Scientist: The target is an ester cyclase from Spirosoma validum, with this sequence: MSLEENKQFMNSFIEEVINKKNLAAADKLVAEDFIEHLPFPGQGPGREGLKFALNSMFIGFPDMNWTVHEQIAEGERVVTRFSWTGTHQGDFMGIPATNKRVDVWGVVIDVVRDNLFSESRIIMDTIGLLQQVGVMA

The starting nanobody, numbered sequentially along its chain, is: QVQLVESGGGLVQAGGSLRLSCAASGSTSLIFRMGWYRQAPGKERELVAAILIATGTTYYADSVKGRFTISRDNAKNTVYLQMNSLKPEDTAVYYCAAITVERFSEYWGQGTQVTVSS

In silico complex, binder last:
């Protein structure tokens, strides 16, 4: 795929799987042997690990919504600068719902290979997240 | 980098008590949560108790609530698990775990065996 097609592929994953909360769509978009290089606590290997991690986030923040701010593509890689918003309405990492709204920035380096989301290296403002839900000053 | 060292495991009769300790070293100012997991033979690892370092907020699994108490010593970067009224079903390897704030990185101790005889 072209660099622009890789960007649009990752935008489609964000919209269809994350924003629409459609984990089943991951079966067609994510490689079975998917690698998250910076896994969320409790995230297991592969596509099923990614689906589990996303579901855990959706439990904590059922209205989670990602916005793409910019993208850079080179080779098989897409770098996305994003933010996500949500309301803390369920358990998140042992923190009971606080009903606080969060806005969390992040950057992710994704690999698109063989028309599948194959690898990810994700970071986000976890300190800001904890401050906004009120468990950190 | 965070290193965790557990101690206090051993053999105890049903109804007895044990106190586990977990000392953290390294980048301890970044630790947001510490806790204890256990894994019995043939079973999956389960979270037993946890404490948020900044607030002192605690969590307990239903199976241990009222019998186990997690506490912290901020000056020593150490958490404790006081295990009272022990049952044979509490037999497991107990692992200390810590989660740091910057990426929710997770660190584990090597585990300590707790065996409760009937």
């Amino acid at each position: 795929m072209s660099l622009e097609e890789n960007k649009q592929f990752m935008n489609s994953f964000i919209e269809e799987v994350i924003n629409k909360k459609n984990l089943a769509a991951a079966d067609k978009l994510v490689a079975e042997d998917f690698i998250e290089h910076l896994p969320f606590p409790g995230q297991g290997p592969g596509r099923e690990g990614l689906k589990f991690a996303l579901n855990s986030m959706f439990i904590g923040f059922p209205d989670m919504n990602w916005t793409v701010h910019e993208q850079i593509a080179e080779g098989e890689r897409v770098v996305t600068r994003f933010s996500w918003t949500g309301t803390h309405q369920g358990d998140f990492m042992g923190i009971p719902a606080t009903n606080k709204r969060v806005d969390v920035w992040g950057v992710v380096i994704d690999v698109v290979r063989d028309n599948l989301f194959s690898e990810s290296r994700i970071i986000m403002d976890t300190i800001g997240l904890l401050q906004q839900v009120g468990v950190m000053a | 980098q965070v290193q965790l060292v557990e101690s206090g495991g051993g053999l105890v009769q049903a109804g007895g008590s044990l106190r586990l300790s977990c000392a953290a070293s390294g980048s301890t100012s970044l630790i947001f949560r510490m806790g204890w997991y256990r894994q019995a033979p043939g079973k999956e690892r389960e979270l037993v108790a946890a404490i948020l370092i900044a607030t002192g907020t605690t969590y307990y699994a239903d199976s241990v609530k009222g019998r186990f108490t997690i506490s912290r010593d901020n000056a020593k970067n150490t958490v404790y698990l006081q295990m009272n009224s022990l049952k044979p079903e509490d037999t497991a390897v107990y692992y200390c775990a810590a989660i740091t704030v910057e990426r929710f990185s997770e660190y584990w101790g090597q585990g300590t065996q707790v065996t409760v005889s009937s």

Colleague: All structures and binding effects here are predictions from modelled interfaces, with nothing measured.

Scientist: The first trial is Val101→Gly, in the binder's CDR3. The valine rests against the target's Ile127, Leu130 and Met136, and its backbone hydrogen-bonds to Thr126. What happens without that side chain?

Colleague: The modelled interface improves, and this becomes the working design. Gly101 keeps the hydrogen bond and neighboring Glu102 now meets the target's Ile127, although the binder's Thr55 and Ile99 lose touch with Val135 and Pro41, respectively. Glycine's small size and flexibility may let the loop settle better against the target's helix.

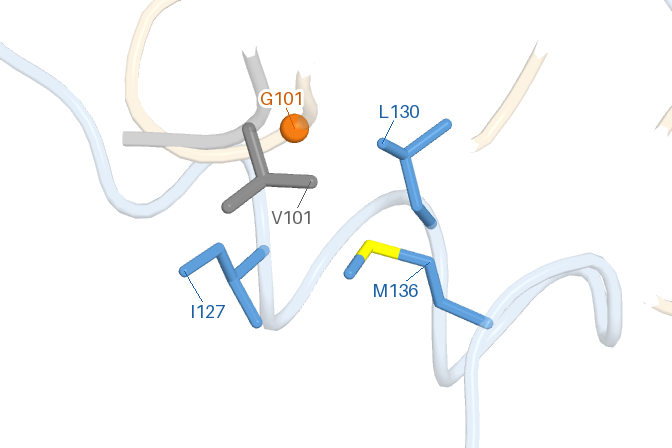
Val101→Gly near the target's Ile127, Leu130 and Met136, with the old side chain gray, the new residue orange and target residues blue. Each close-up shows one of several predicted models, with close polar atoms joined by dashes; the discussion ignores those that don't recur across predictions.

Scientist: What about Phe32→Gly in CDR1? That ring lies against the target's Ile95, Leu130 and Met136.

Colleague: There is a large predicted loss, and no reliable binding pose emerges. The ring probably bridges these hydrophobic side chains, and glycine leaves nothing to fill the space between them.

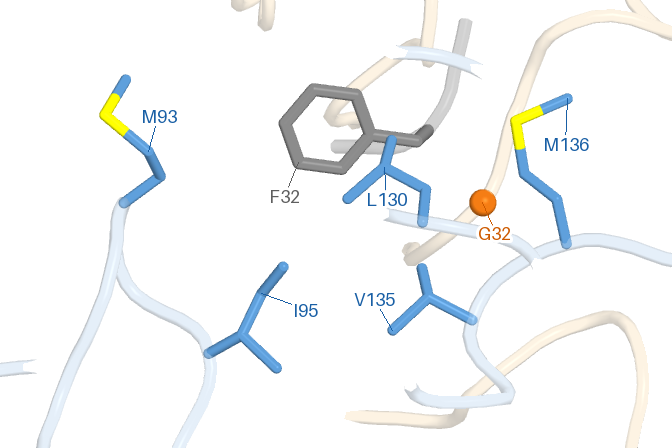
Phe32→Gly beside the target's Met93, Ile95, Leu130, Val135 and Met136.

Scientist: In CDR3, Arg103 touches the target's Leu38. How does Arg103→Lys fare?

Colleague: The predicted effect is neutral, so arginine stays. Lysine contacts the target's Ile123 instead. Both residues have long aliphatic stems beneath a positive charge, and either stem can plausibly lean on a hydrophobic neighbor.

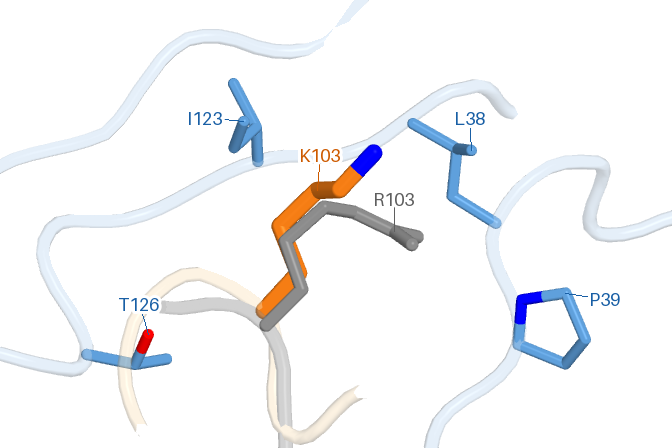
Arg103→Lys with the target's Leu38, Pro39, Ile123 and Thr126.

Scientist: Next is Ala54→Leu in CDR2, where the alanine sits against the target's Val135.

Colleague: That is computed to be favorable, and Leu54 joins the working design. It keeps the Val135 contact and extends to the target's Met136 and Ala137. The longer side chain likely buries more of this nonpolar loop than a methyl group can.

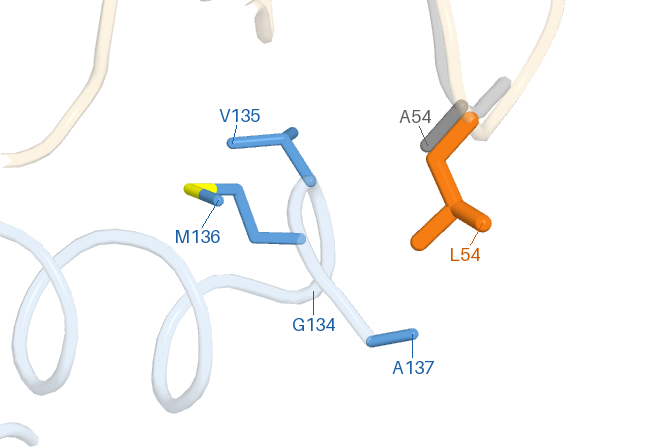
Ala54→Leu beside the target's Gly134, Val135, Met136 and Ala137.

Scientist: With Leu54 in place, what does Phe32→Gly do? The phenylalanine still contacts the target's Ile95, Leu130 and Met136.

Colleague: The modelled interface deteriorates sharply again, with no dependable placement of the binder. Leu54 reaches Met136 too, but apparently cannot stand in for the ring, so Phe32 is kept.

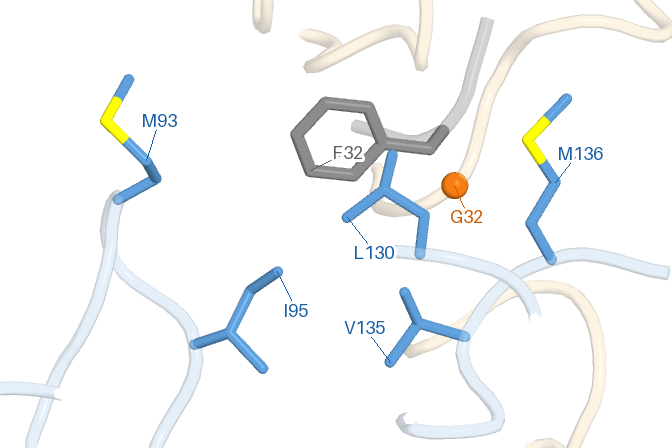
Phe32→Gly in the Leu54 design, near the target's Met93, Ile95, Leu130, Val135 and Met136.

Scientist: And Glu106→Asp? This CDR3 glutamate only grazes the target's Pro41.

Colleague: It is expected to hurt, so glutamate remains. Asp106 has no consistent contact with the target, and the binder's Phe32 loses Met136. The charge is unchanged, which suggests that reach matters, either for meeting Pro41 or for holding the loop's shape.

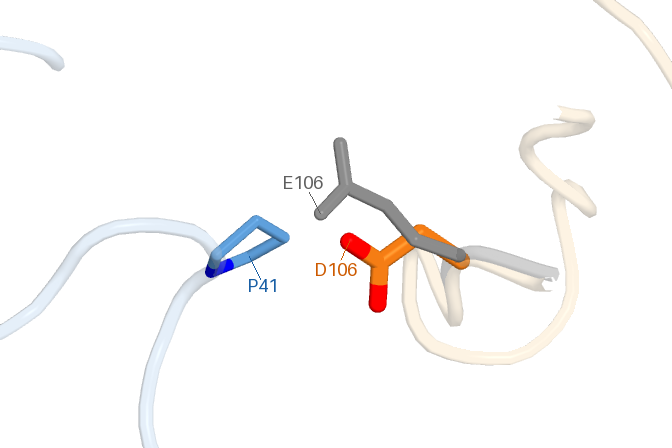
Glu106→Asp near the target's Pro41.

Scientist: Now consider Leu30→Tyr/Leu54→Phe/Gly101→Leu. Leu30, in CDR1, brushes the target's Ile127 and Met136, while Leu54 covers Val135, Met136 and Ala137. Gly101 makes backbone hydrogen bonds to Thr126 and Ile127.

Colleague: The predicted effect is strongly negative, and the set is dropped. No trustworthy pose remains from which to read contacts. All three substitutions add bulk around the same part of the target, so crowding is plausible, but the loss cannot be assigned to any one of them.

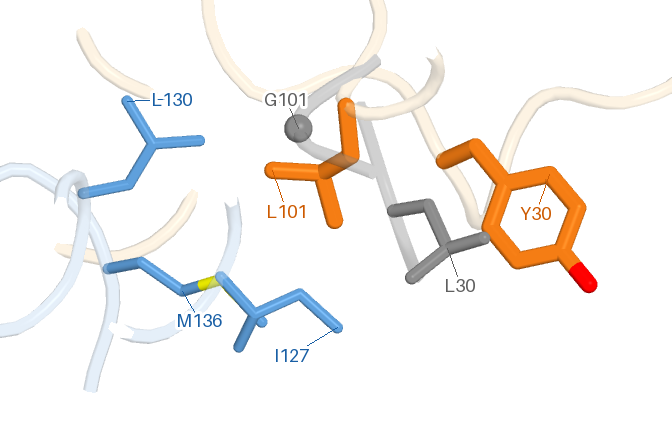
Gly101→Leu and Leu30→Tyr with the target's Ile127, Leu130 and Met136.

Scientist: Ser29, also in CDR1, makes only glancing contact with the target's Met136. What comes of Ser29→Pro?

Colleague: The modelled interface is essentially unchanged, and serine is retained. Proline skims Met136 just as lightly. This position at the rim seems to tolerate a stiffer backbone without benefiting from it.

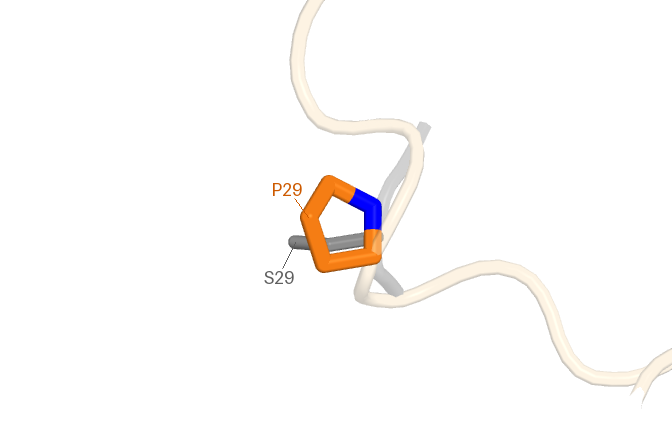
Ser29→Pro, with no target residue close enough to be drawn.

Scientist: What about Phe32→Arg, replacing the ring that meets the target's Ile95, Leu130 and Met136 with a long, charged side chain?

Colleague: That is computed to be highly unfavorable, and the binder has no convincing pose. Arginine offers size, but would bring a charge into a nonpolar patch. Taken with the glycine results, this suggests that position 32 needs hydrophobic bulk, so phenylalanine stays.

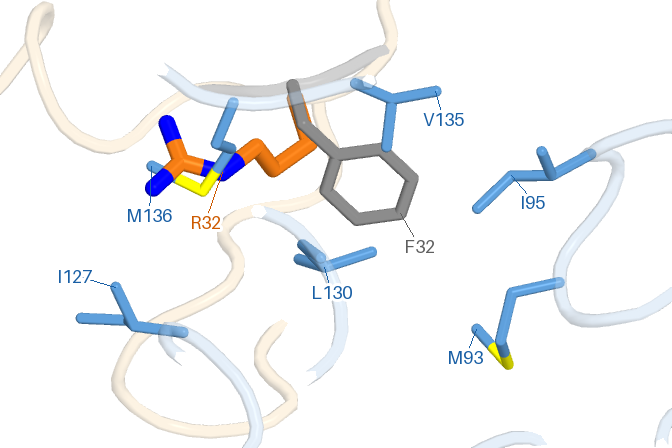
Phe32→Arg, overlaid on the earlier design's pose, with the target's Met93, Ile95, Ile127, Leu130, Val135 and Met136.

Scientist: In the working design, Arg103 lies along the target's Leu38 and Ile123. How does Arg103→Pro compare?

Colleague: There is no appreciable predicted change, and it is not adopted. Pro103 makes no lasting target contact. Elsewhere, the binder's Phe32 picks up Met93 while its Phe104 loses Leu130. Since arginine, lysine and proline fare alike, the positive charge here probably contributes little.

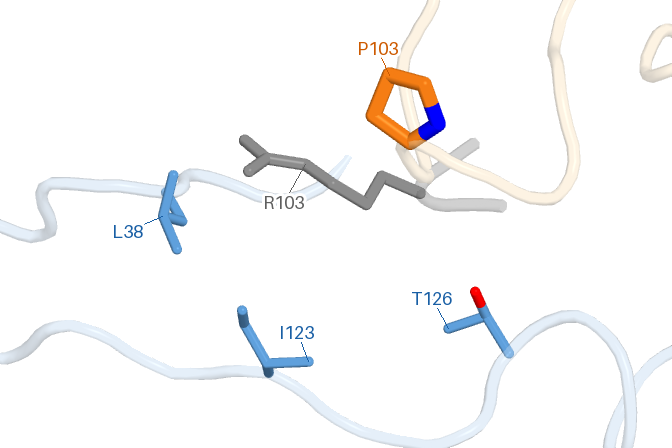
Arg103→Pro with the target's Leu38, Ile123 and Thr126.

Scientist: The next trial is Glu102→Asp/Arg103→Phe/Ser105→Arg, all in CDR3. Glu102 touches the target's Ile127, Arg103 touches Leu38 and Ile123, and Ser105 has no regular partner on the target.

Colleague: Together they give a predicted gain, and all three enter the working design. Phe103 rests on Ile123 and hydrogen-bonds through its backbone to Thr126. Asp102 only brushes Thr126 and Ile127, and Arg105 makes no persistent contact. The binder's Phe32 gains Met93, while its Leu54 loses Ala137. An aromatic ring against isoleucine is chemically sensible, but the credit belongs to the set, since none is tried alone.

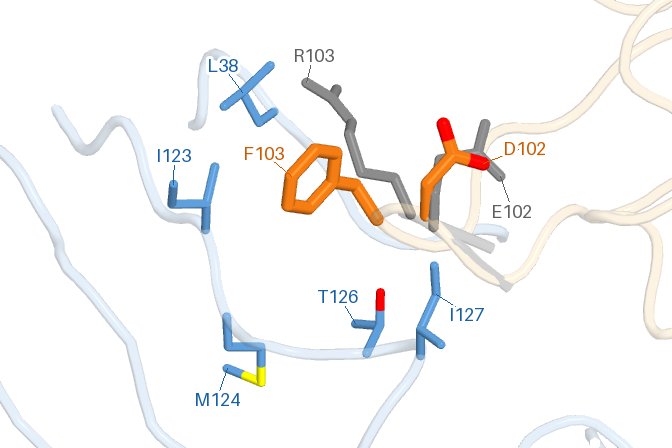
Arg103→Phe and Glu102→Asp with the target's Leu38, Ile123, Met124, Thr126 and Ile127.

Scientist: From there, what does Leu54→Gly/Gly101→Val/Phe103→Tyr do? Leu54 contacts the target's Val135 and Met136, Gly101 bonds through its backbone to Thr126 and Ile127, and Phe103 meets Ile123 and Thr126.

Colleague: The modelled interface deteriorates greatly, so none is kept. Gly54 hardly reaches Val135. Val101 keeps the Thr126 bond and presses against Ile127, Leu130 and Met136, but the backbone bond to Ile127 is gone. Tyr103 preserves phenylalanine's contacts, and the binder's Thr55 and Ile99 regain Val135 and Pro41. Undoing the earlier changes at 101 and 54 probably costs more than these contacts repay, though the individual shares are unknown.

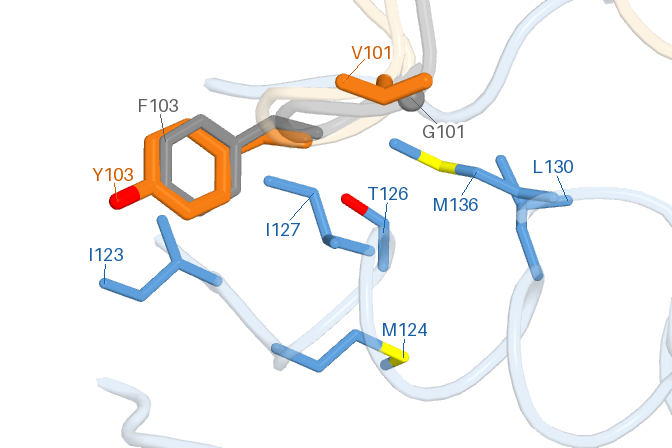
Gly101→Val and Phe103→Tyr with the target's Ile123, Met124, Thr126, Ile127, Leu130 and Met136.

Scientist: How about Thr55→Asn/Ile99→Val/Phe103→Thr? Thr55 in CDR2 skims the target's Gly134 and Val135, and Ile99 in CDR3 leans on Met93. Phe103 has its Ile123 contact and backbone bond to Thr126.

Colleague: This is expected to hurt badly, and the working design stands. Asn55 is as peripheral as threonine, Val99 scarcely reaches Met93, and Thr103 keeps only a faint contact with Thr126. The binder's Leu54 recovers Ala137, and its Asp102 gains a backbone bond to Thr126 and firmer contact with Ile127. Shortening two hydrophobic side chains may outweigh those additions, but the trial does not separate the substitutions.

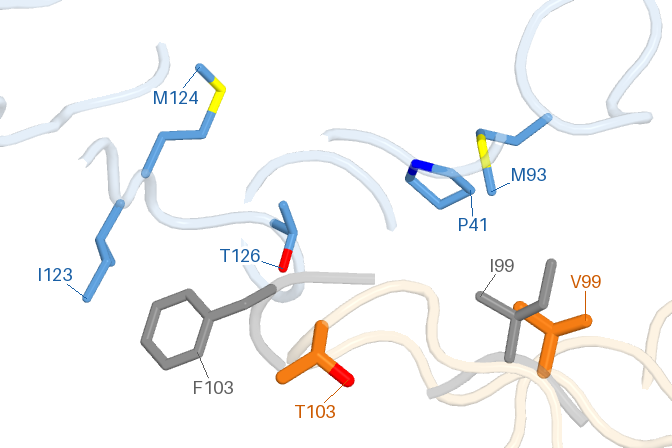
Phe103→Thr and Ile99→Val with the target's Pro41, Met93, Ile123, Met124 and Thr126.

Scientist: Then there is Leu52→Pro/Phe103→Met/Phe104→Leu. Leu52 in CDR2 touches the target's Ile95, and Phe103 meets Ile123 and Thr126. Phe104 nestles among Phe40, Pro41, Phe92, Met93, Thr126 and Leu130.

Colleague: The result is a large predicted loss, and the set is discarded. Pro52 loses hold of Ile95, Leu104 no longer reaches Phe92, and the binder's Phe32 loses Met93. Met103 keeps phenylalanine's contacts and adds Leu38, and the binder's Leu54 regains Ala137. Leucine may underfill the pocket at 104 and proline may distort CDR2, although neither explanation is tested separately.

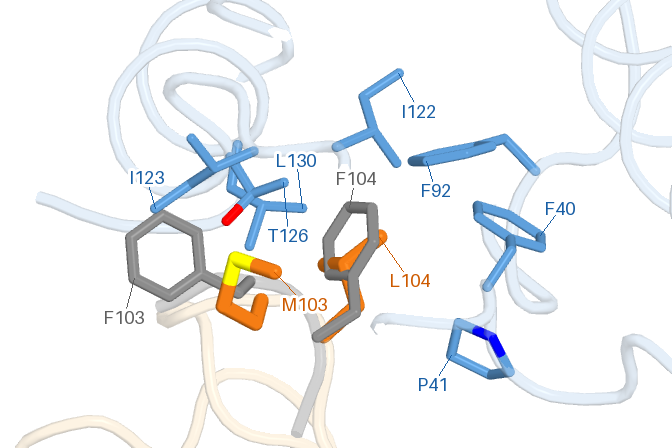
Phe104→Leu and Phe103→Met with the target's Phe40, Pro41, Phe92, Ile122, Ile123, Thr126 and Leu130.

Scientist: What does Phe103→Tyr do by itself? It adds a hydroxyl to the residue that rests on the target's Ile123 and bonds through its backbone to Thr126.

Colleague: The predicted effect is negative, so phenylalanine stays. Tyrosine keeps both interactions, while the binder's Glu106 slips away from Pro41. The local contacts do not explain the loss, though the hydroxyl finds no partner on the target. The drop is smaller than when tyrosine comes with Gly54 and Val101, suggesting that pair carries a cost of its own.

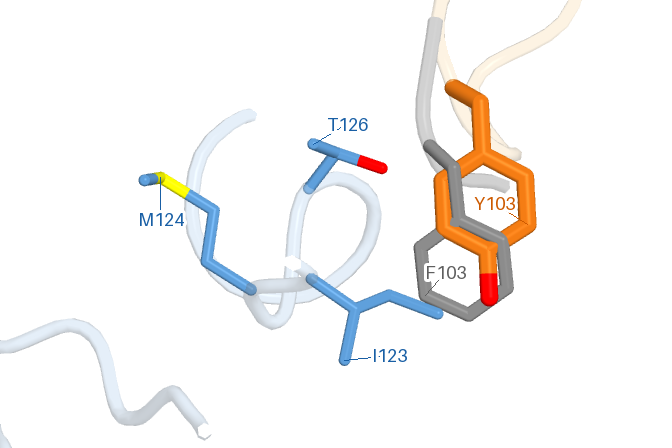
Phe103→Tyr with the target's Ile123, Met124 and Thr126.

Scientist: And Leu54→Phe/Gly101→Val/Phe103→Gln? As before, Leu54 covers the target's Val135 and Met136, Gly101 bonds to Thr126 and Ile127, and Phe103 meets Ile123 and Thr126.

Colleague: The combination is computed to be unfavorable and is not carried forward. Phe54 touches the same residues as leucine. Gln103 keeps the old contacts and adds a hydrogen bond to the backbone of the target's Met124, and the binder's Thr55 regains Val135. Val101 again trades the Ile127 backbone bond for side-chain packing. That fits a preference for glycine at 101, although the other substitutions may contribute.

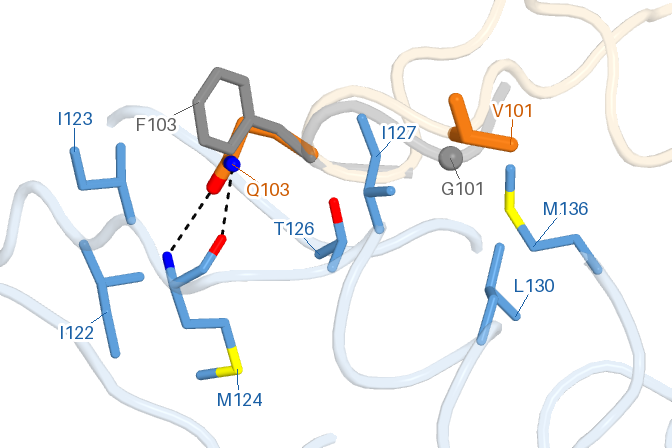
Gly101→Val and Phe103→Gln with the target's Ile122, Ile123, Met124, Thr126, Ile127, Leu130 and Met136.

Scientist: Which design comes out best overall?

Colleague: The one carrying Ala54→Leu/Val101→Gly/Glu102→Asp/Arg103→Phe/Ser105→Arg. It shows a large predicted gain over the start, and its interface is modelled with confidence.

Its sequence is: QVQLVESGGGLVQAGGSLRLSCAASGSTSLIFRMGWYRQAPGKERELVAAILILTGTTYYADSVKGRFTISRDNAKNTVYLQMNSLKPEDTAVYYCAAITGDFFREYWGQGTQVTVSS

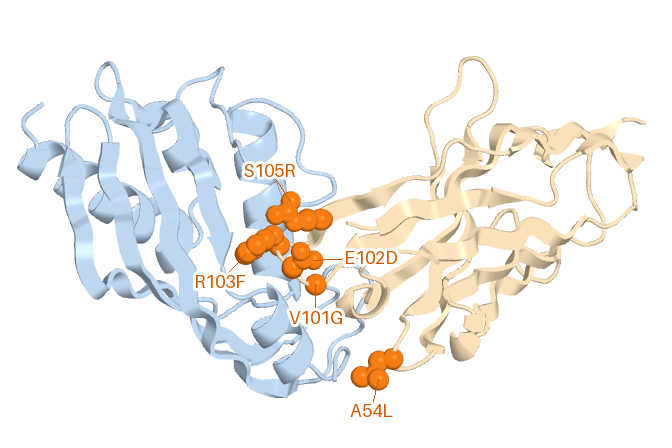
The whole final complex, with the target pale blue, the binder pale orange and side chains that differ from the start shown as orange spheres.

Scientist: So what does this target want from a binder?

Colleague: The predictions favor hydrophobic side chains around a close backbone fit. The binder's Phe32 bridges the target's Met93, Ile95, Leu130 and Met136, while Phe104 fills the pocket that includes Phe40, Pro41 and Phe92. Leu54 covers the target's Val135 and Met136. In support, the binder's Leu52 meets Ile95, Thr57 meets Pro96, and Ile99 and Arg33 engage Met93, the arginine by a hydrogen bond to its backbone. The evidence for Phe104, Leu52 and Ile99 comes only from their contacts and from combined substitutions.

Along the target's Thr126 and Ile127, the predictions favor glycine at binder position 101, with its backbone hydrogen bonds. At 103 they favor phenylalanine over tyrosine, in the company of Asp102 and Arg105, and at 106 glutamate over aspartate. They argue against removing the ring or introducing a positive charge at 32, shrinking 54 and adding bulk at 101, even when a substitution appears to bring extra contacts.